# Mutational analysis of a nanobody against a Flavobacteriaceae thiamine-binding domain protein

The target was a thiamine-binding protein domain-containing protein from a Flavobacteriaceae bacterium. The site comprised a helical surface, part hydrophobic and part polar, and a neighbouring loop.

Target sequence: MKTSIEITLMPLNDDYKSIIKKFIISLRESNFQILENPLSTQIFGELEPTMLMLIEKINNIFSACDGIMVNLKIVKGNRFHYKPDF

Starting nanobody, numbered sequentially along the chain: QVQLQESGGGLEQAGDSLRLSCAASGLTFSKYVMGWFRQAPGKEREFVAYIFPSGRVTYYTNSVKGRFTISRDNAKNTVYLQMNSLKPEDTAVYYCARGPDYGNLFDISKIDYWGQGTQVTVSS

Folding the sequences together gives this model.
């Protein structure tokens, strides 16, 4: 099942910058189709492998950080090629 | 050079248990998803289980859930498959593999590194 996932990491202090950087780099290396912007990262792929990968990476973040929130938006379908028609 | 070597296969009775091991060399083992696959006579190679680098995330094919447990020891560069409540339909050659990139986890054609295989035979 194709899905589009938006992920945002919300650190509760500035000490977590290196961990967030490692997370973003690891997403680039995942061979998923991704879009990065200043506010979030978007991941496009099959739901099950994407969520398994995200669980692994979130576990690593939570093991390294006490105060961080992860926000996920999960949308049915692959929206990678969406462009406004107006 | 990547090498994967399975061991622990054998002949078992239905209901018995067996533990497979896979020793890995020539790779940064702790970086990769590792997996077990199997090939029964006359059938295509099929997915059995994956374990992710942390060892905390696992994924199983439906027919082995609750009976098989995949684990890893990153210090020993070894992945294990504990097979409990064996059934005759578990009879196959079992292969260790390095998982592909996450986006390709369930595309068997993307797996580049396989072990030589170990035979598991389960009689009724």
């Amino acid at each position: 099942m194709k899905t589009s996932i938006e992920i945002t990491l919300m650190p509760l202090n500035d000490d977590y910058k290196s961990i967030i950087k490692k997370f973003i780099i690891s997403l680039r290396e995942s061979n998923f189709q991704i879009l990065e912007n200043p506010l979030s990262t978007q991941i496009f792929g099959e739901l099950e492998p994407t969520m398994l990968m995200l669980i692994e990476k979130i576990n690593n973040i939570f093991s390294a950080c006490d105060g961080i929130m992860v926000n996920l938006k999960i949308v049915k379908g692959n929206r990678f090629h969406y462009k406004p028609d107006f | 050079q990547v090498q994967l070597q399975e061991s622990g296969g054998g002949l078992e009775q239905a209901g018995d248990s067996l533990r497979l091991s896979c020793a890995a060399s020539g790779l940064t083992f702790s970086k990769y998803v590792m997996g077990w696959f199997r090939q029964a006579p006359g059938k295509e190679r099929e997915f059995v289980a994956y374990i992710f680098p942390s060892g905390r995330v696992t994924y199983y094919t439906n027919s082995v859930k609750g009976r098989f447990t995949i684990s890893r020891d990153n210090a020993k560069n070894t992945v294990y498959l504990q097979m409990n409540s064996l059934k005759p339909e578990d009879t196959a050659v079992y292969y260790c593999a390095r998982g592909p990139d996450y986006g390709n986890l369930f595309d068997i054609s993307k797996i580049d590194y396989w072990g030589q295989g170990t035979q598991v035979t389960v009689s009724s």

All structures, and every gain or loss of binding, were computed rather than measured. Initially, the binder's CDR2 loop lay along the target helix from Glu48 to Asn60, while CDR3 met target Pro49, Leu52, Met53 and the loop from Ser30 to Phe32. Each variant was built on the best design so far and compared with it.

## Lys53 and Leu56

The first variant had lysine in place of Pro53, which rested against target Glu56, and leucine in place of Arg56, which hydrogen-bonded to target Asn60. It was predicted to lose affinity and was dropped. No reliable binding geometry emerged, though removing the rigid proline may have unsettled CDR2.

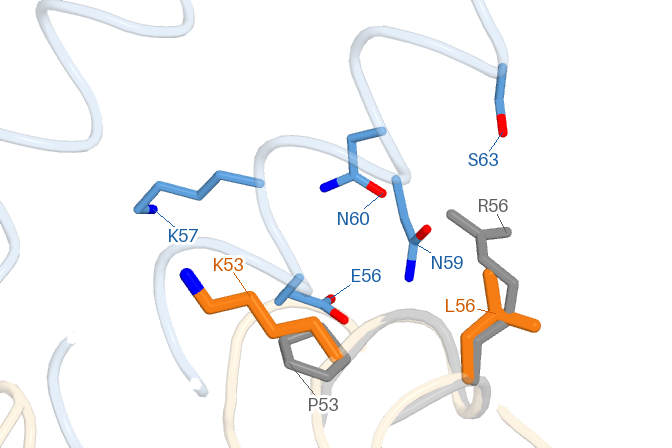
Lys53 and Leu56 are overlaid on the earlier pose near target Glu56 and Asn60, with old side chains gray, new ones orange and target residues blue. The close-ups each come from a single predicted structure, whose polar contacts are dashed; the text counts only contacts that most of the models share.

## Gly54, Ser56 and Met57

Glycine in place of Ser54, serine in place of Arg56 and methionine in place of Val57 altered residues that, respectively, hydrogen-bonded to target Glu56, hydrogen-bonded to target Asn60 and touched target Ile55 and Glu56. Modelling suggested that they might render the binder less potent, and they were discarded. The new contacts were uncertain, leaving the cause open.

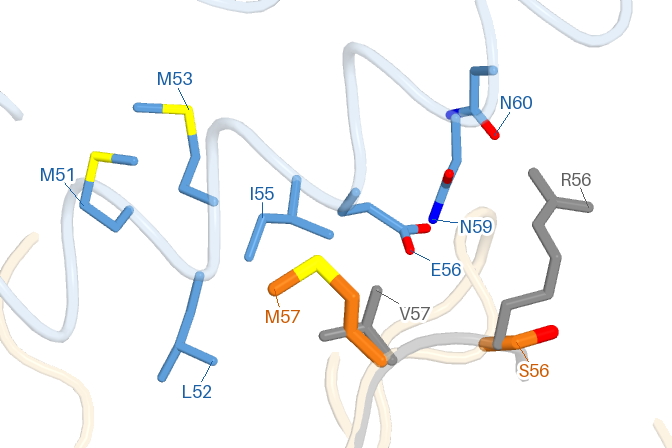
Met57 and Ser56 are overlaid on the earlier pose near target Ile55, Glu56 and Asn60.

## Lys53 and Asp54

Lysine in place of Pro53 and aspartate in place of Ser54 changed two contacts with target Glu56. Predicted binding deteriorated, so the starting design stayed. The variant could not be placed reliably, but aspartate may have repelled the glutamate.

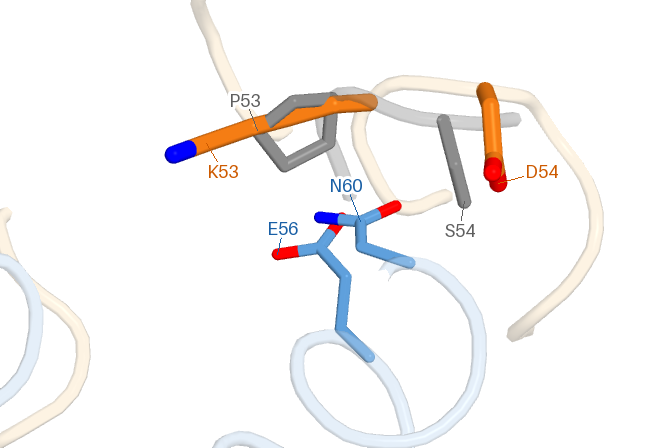
Asp54 and Lys53 appear with target Glu56 and Asn60.

## Arg53, Arg59 and Leu102

This variant carried arginine in place of both Pro53 and Tyr59, and leucine in place of Tyr102. Pro53 had touched target Glu56, Tyr59 had hydrogen-bonded to target Glu48 while contacting Leu52, and Tyr102 had covered target Ser30, Phe32 and Met53. The combination tended to worsen computed binding and was rejected. Its geometry was unresolved, although lost aromatic packing was a plausible cause.

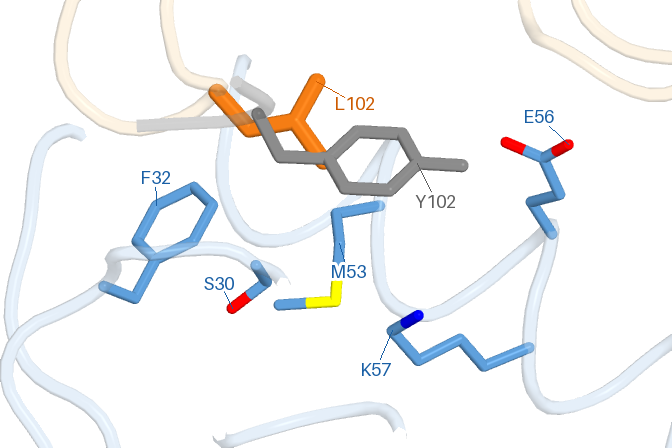
Leu102 is shown with target Ser30, Phe32 and Met53.

## Gly54 and Val99

Glycine in place of Ser54 removed a hydroxyl bonded to target Glu56, while valine in place of Gly99 enlarged a CDR3 residue with no stable target contact. Grafting these onto the starting design loosened its predicted grip, and the pair was dropped. Without a dependable structure, neither mutation could be singled out.

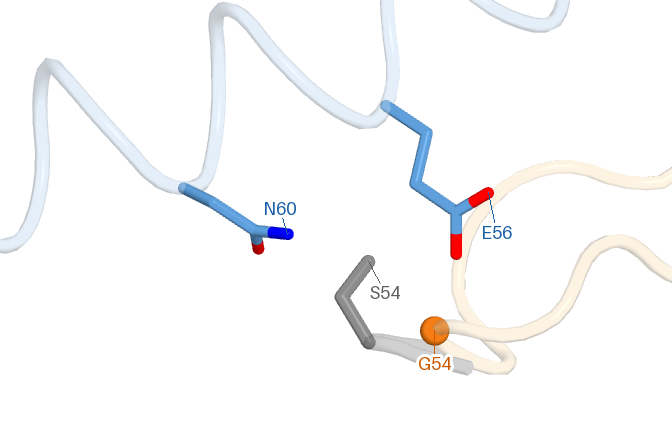
Gly54 is drawn with target Glu56 and Asn60.

## Tyr56 and Ala99

Tyrosine in place of Arg56 changed the partner of target Asn60, and alanine in place of Gly99 added a methyl group at a non-contacting position. By the model's reckoning, this variant was a stronger binder, and it became the best design so far. Tyr56 lay against target Asn59, while Ala99 made no lasting contact. The ring's packing may have helped, or alanine may have steadied CDR3.

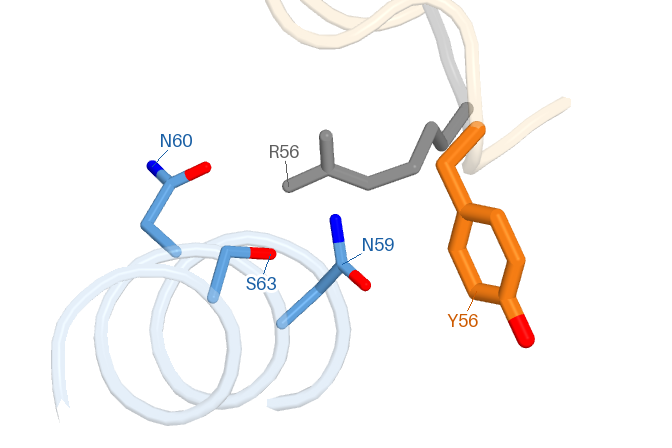
Tyr56 appears with target Asn59, Asn60 and Ser63.

## Leu54 and Trp56

Leucine in place of Ser54 and tryptophan in place of Tyr56 enlarged the residues facing target Glu56 and Asn59, respectively. The variant was expected to lose affinity and was set aside. Its placement was uncertain, but the added bulk may have crowded the helix.

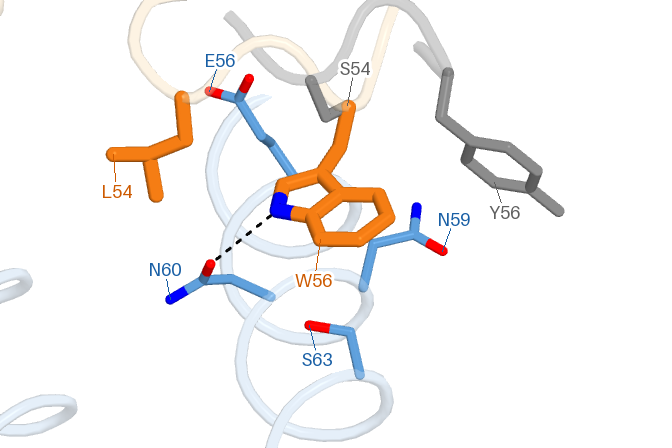
Trp56 and Leu54 are shown with target Glu56, Asn59 and Asn60.

## Val53, Glu59 and Arg102

Valine in place of Pro53, glutamate in place of Tyr59 and arginine in place of Tyr102 altered contacts with target Glu56, with Glu48 and Leu52, and with Phe32 and Met53, respectively. The calculations indicated that they might make the binder far less potent, and none was kept. No clear interface emerged. Glutamate may have repelled target Glu48, and arginine probably suited the hydrophobic patch poorly.

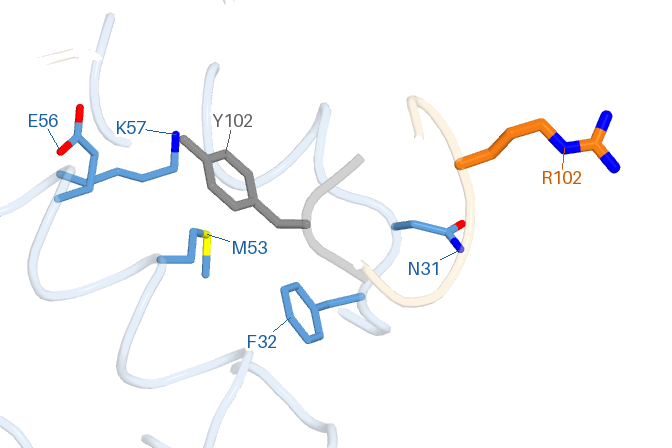
Arg102 is overlaid on the earlier pose near target Phe32 and Met53.

## Ser101 and Ile102

Serine in place of Asp101 and isoleucine in place of Tyr102 changed CDR3 where it met target Asn31, Phe32 and Met53. Binding probably deteriorated sharply, according to the prediction, and the variant was discarded. Although its contacts were unresolved, the shorter, branched isoleucine may have failed to cover the same surface.

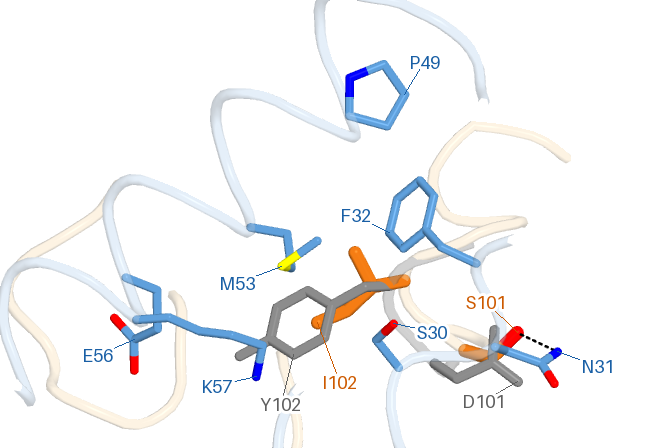
Ile102 and Ser101 are drawn with target Asn31, Phe32 and Met53.

## Ser56, Lys59 and His101

Next came serine in place of Tyr56, lysine in place of Tyr59 and histidine in place of Asp101. The old residues had touched target Asn59, Glu48 plus Leu52, and Asn31, respectively. This set tended to worsen modelled binding greatly and was rejected. No trustworthy geometry resulted, but losing two aromatic rings may have outweighed any attraction between lysine and target Glu48.

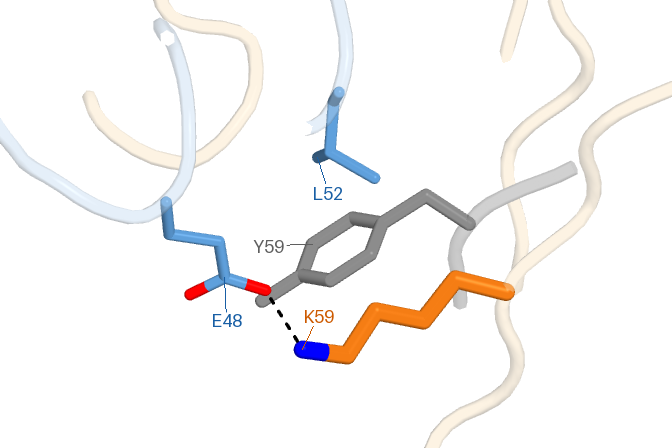
Lys59 appears with target Glu48 and Leu52.

## Asn59 and Phe102

The binder received asparagine in place of Tyr59, the partner of target Glu48 and Leu52, and phenylalanine in place of Tyr102, which lay on target Phe32 and Met53. Adding these greatly loosened the predicted grip, so neither was retained. The contacts could not be established. Asparagine may have been too short to reach target Glu48, or the Tyr102 hydroxyl may have mattered.

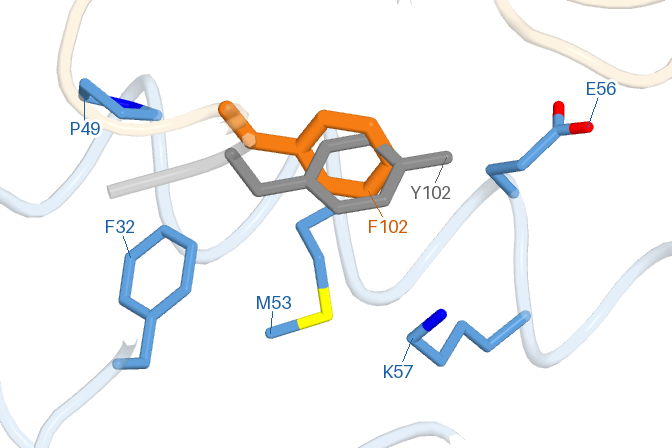
Phe102 is shown with target Phe32, Met53 and Glu56.

## Gly54, Arg56 and Pro103

This variant had glycine in place of Ser54, arginine in place of Tyr56 and proline in place of Gly103. Ser54 had hydrogen-bonded to target Glu56, Tyr56 had contacted target Asn59, and Gly103 had only grazed target Phe32. The model rated it a stronger binder, and all three mutations were carried forward.

Gly54 kept only the backbone hydrogen bond to target Glu56, Arg56 regained its bond to target Asn60, and Pro103 settled against target Asn31 and Phe32. Binder Tyr59 lost its packing against target Glu48. Proline's added surface and rigidity plausibly explained the gain, although its effect was not isolated.

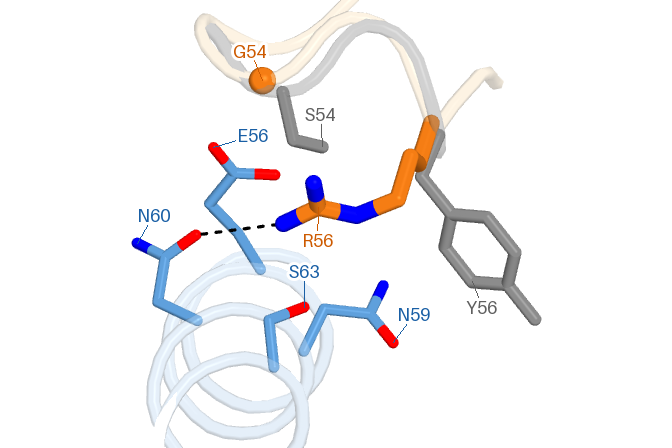
Arg56 and Gly54 are drawn with target Glu56, Asn59 and Asn60.

## Leu52 and Met106

Leucine in place of Phe52 and methionine in place of Phe106 removed two binder rings that shared target Leu52 and also touched target Glu56 and Pro49, respectively. The variant was predicted to lose much affinity and was dropped. Its binding mode was uncertain, but flexible aliphatic chains may have covered this patch less well.

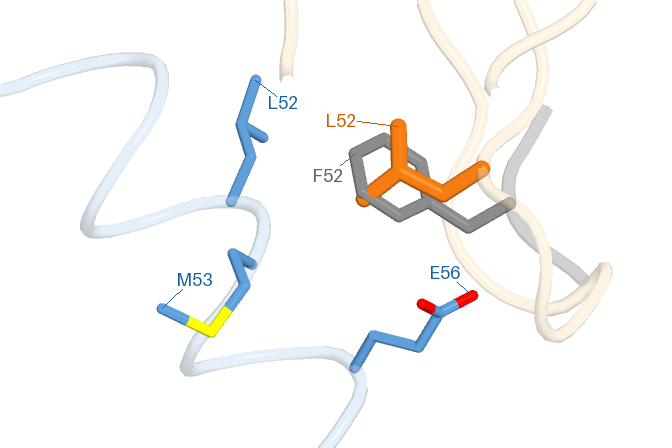
Binder Leu52 appears with target Leu52, Met53 and Glu56.

## Thr54, Phe102 and Tyr105

Threonine in place of Gly54 accompanied phenylalanine in place of Tyr102 and tyrosine in place of Leu105. Gly54 had bonded to target Glu56, Tyr102 had covered target Ser30, Phe32 and Met53, and Leu105 had touched target Pro49. In the model, these appeared to render the binder far less potent, and they were rejected. No reliable contacts explained this, though both variants containing Phe102 fared poorly.

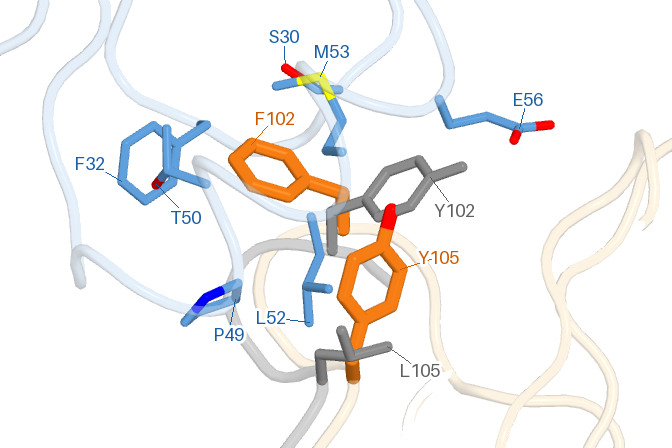
Phe102 and Tyr105 are shown with target Phe32, Pro49 and Met53.

## Met102 and Ala103

Methionine in place of Tyr102 and alanine in place of Pro103 changed the pair covering target Ser30, Asn31, Phe32 and Met53. Computed binding deteriorated steeply, and the best design so far stood. Met102 still reached target Phe32 and Met53 but not Ser30, while Ala103 still touched target Asn31 and Phe32. Most contacts survived, suggesting that tyrosine's ring and hydroxyl, or proline's stiffness, mattered beyond simple contact.

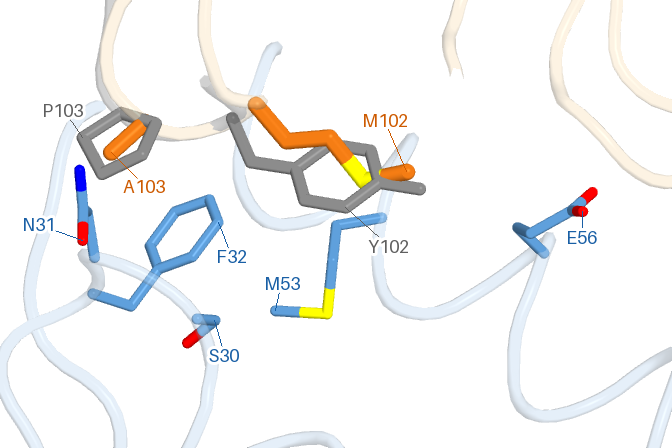
Met102 and Ala103 are drawn with target Ser30, Asn31, Phe32 and Met53.

## Tyr56 and Pro57

Tyrosine in place of Arg56 changed the residue bonded to target Asn60, and proline in place of Val57 changed one lying on target Ile55 and Glu56. The pair tended to improve predicted binding and was kept.

Tyr56 met target Ile55 and Asn59, and Pro57 preserved valine's contacts. Binder Tyr102 gained a hydrogen bond to target Glu56 as Gly54 lost its own, and binder Phe106 reached target Glu48. Proline may have reshaped CDR2 to seat the tyrosine, but the two contributions were not separated.

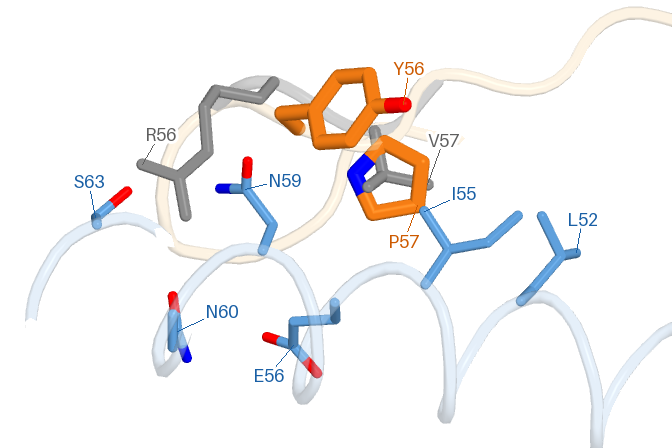
Pro57 and Tyr56 appear with target Ile55, Glu56 and Asn59.

## The final design and the target's preferences

This last variant was the best overall, carrying Gly54, Tyr56, Pro57, Ala99 and Pro103. It was predicted to bind far better than the starting nanobody, with moderate confidence in the interface.

Final sequence: QVQLQESGGGLEQAGDSLRLSCAASGLTFSKYVMGWFRQAPGKEREFVAYIFPGGYPTYYTNSVKGRFTISRDNAKNTVYLQMNSLKPEDTAVYYCARAPDYPNLFDISKIDYWGQGTQVTVSS

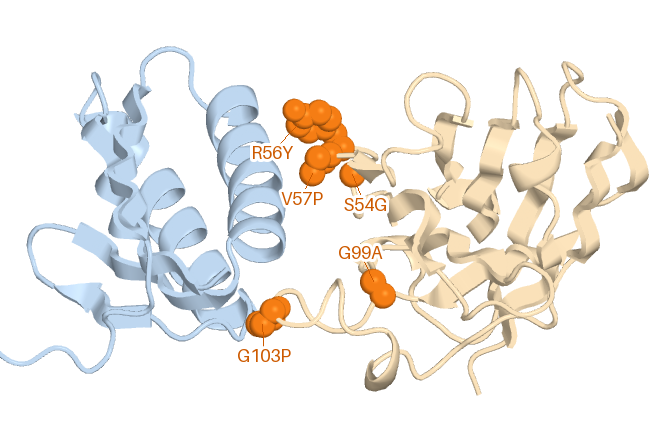
The final complex shows the target in pale blue, the binder in pale orange and side chains that differ from the start as orange spheres.

The predictions favored an aromatic core on the binder: Phe52 and Phe106 around target Leu52, Tyr59 hydrogen-bonded to target Glu48, and Tyr102 across target Ser30, Phe32 and Met53 with a bond to Glu56. Binder Asp101 and Leu105 flanked this core at target Asn31 and Pro49. Favored combinations added small residues at binder positions 54 and 99, tyrosine at 56, and prolines at 57 against the helix and 103 against the loop.

The predictions disfavored replacing the core aromatics or binder Pro53, and putting an acidic or larger residue at binder position 54. Because every variant combined mutations, these preferences apply most securely to the combinations tested.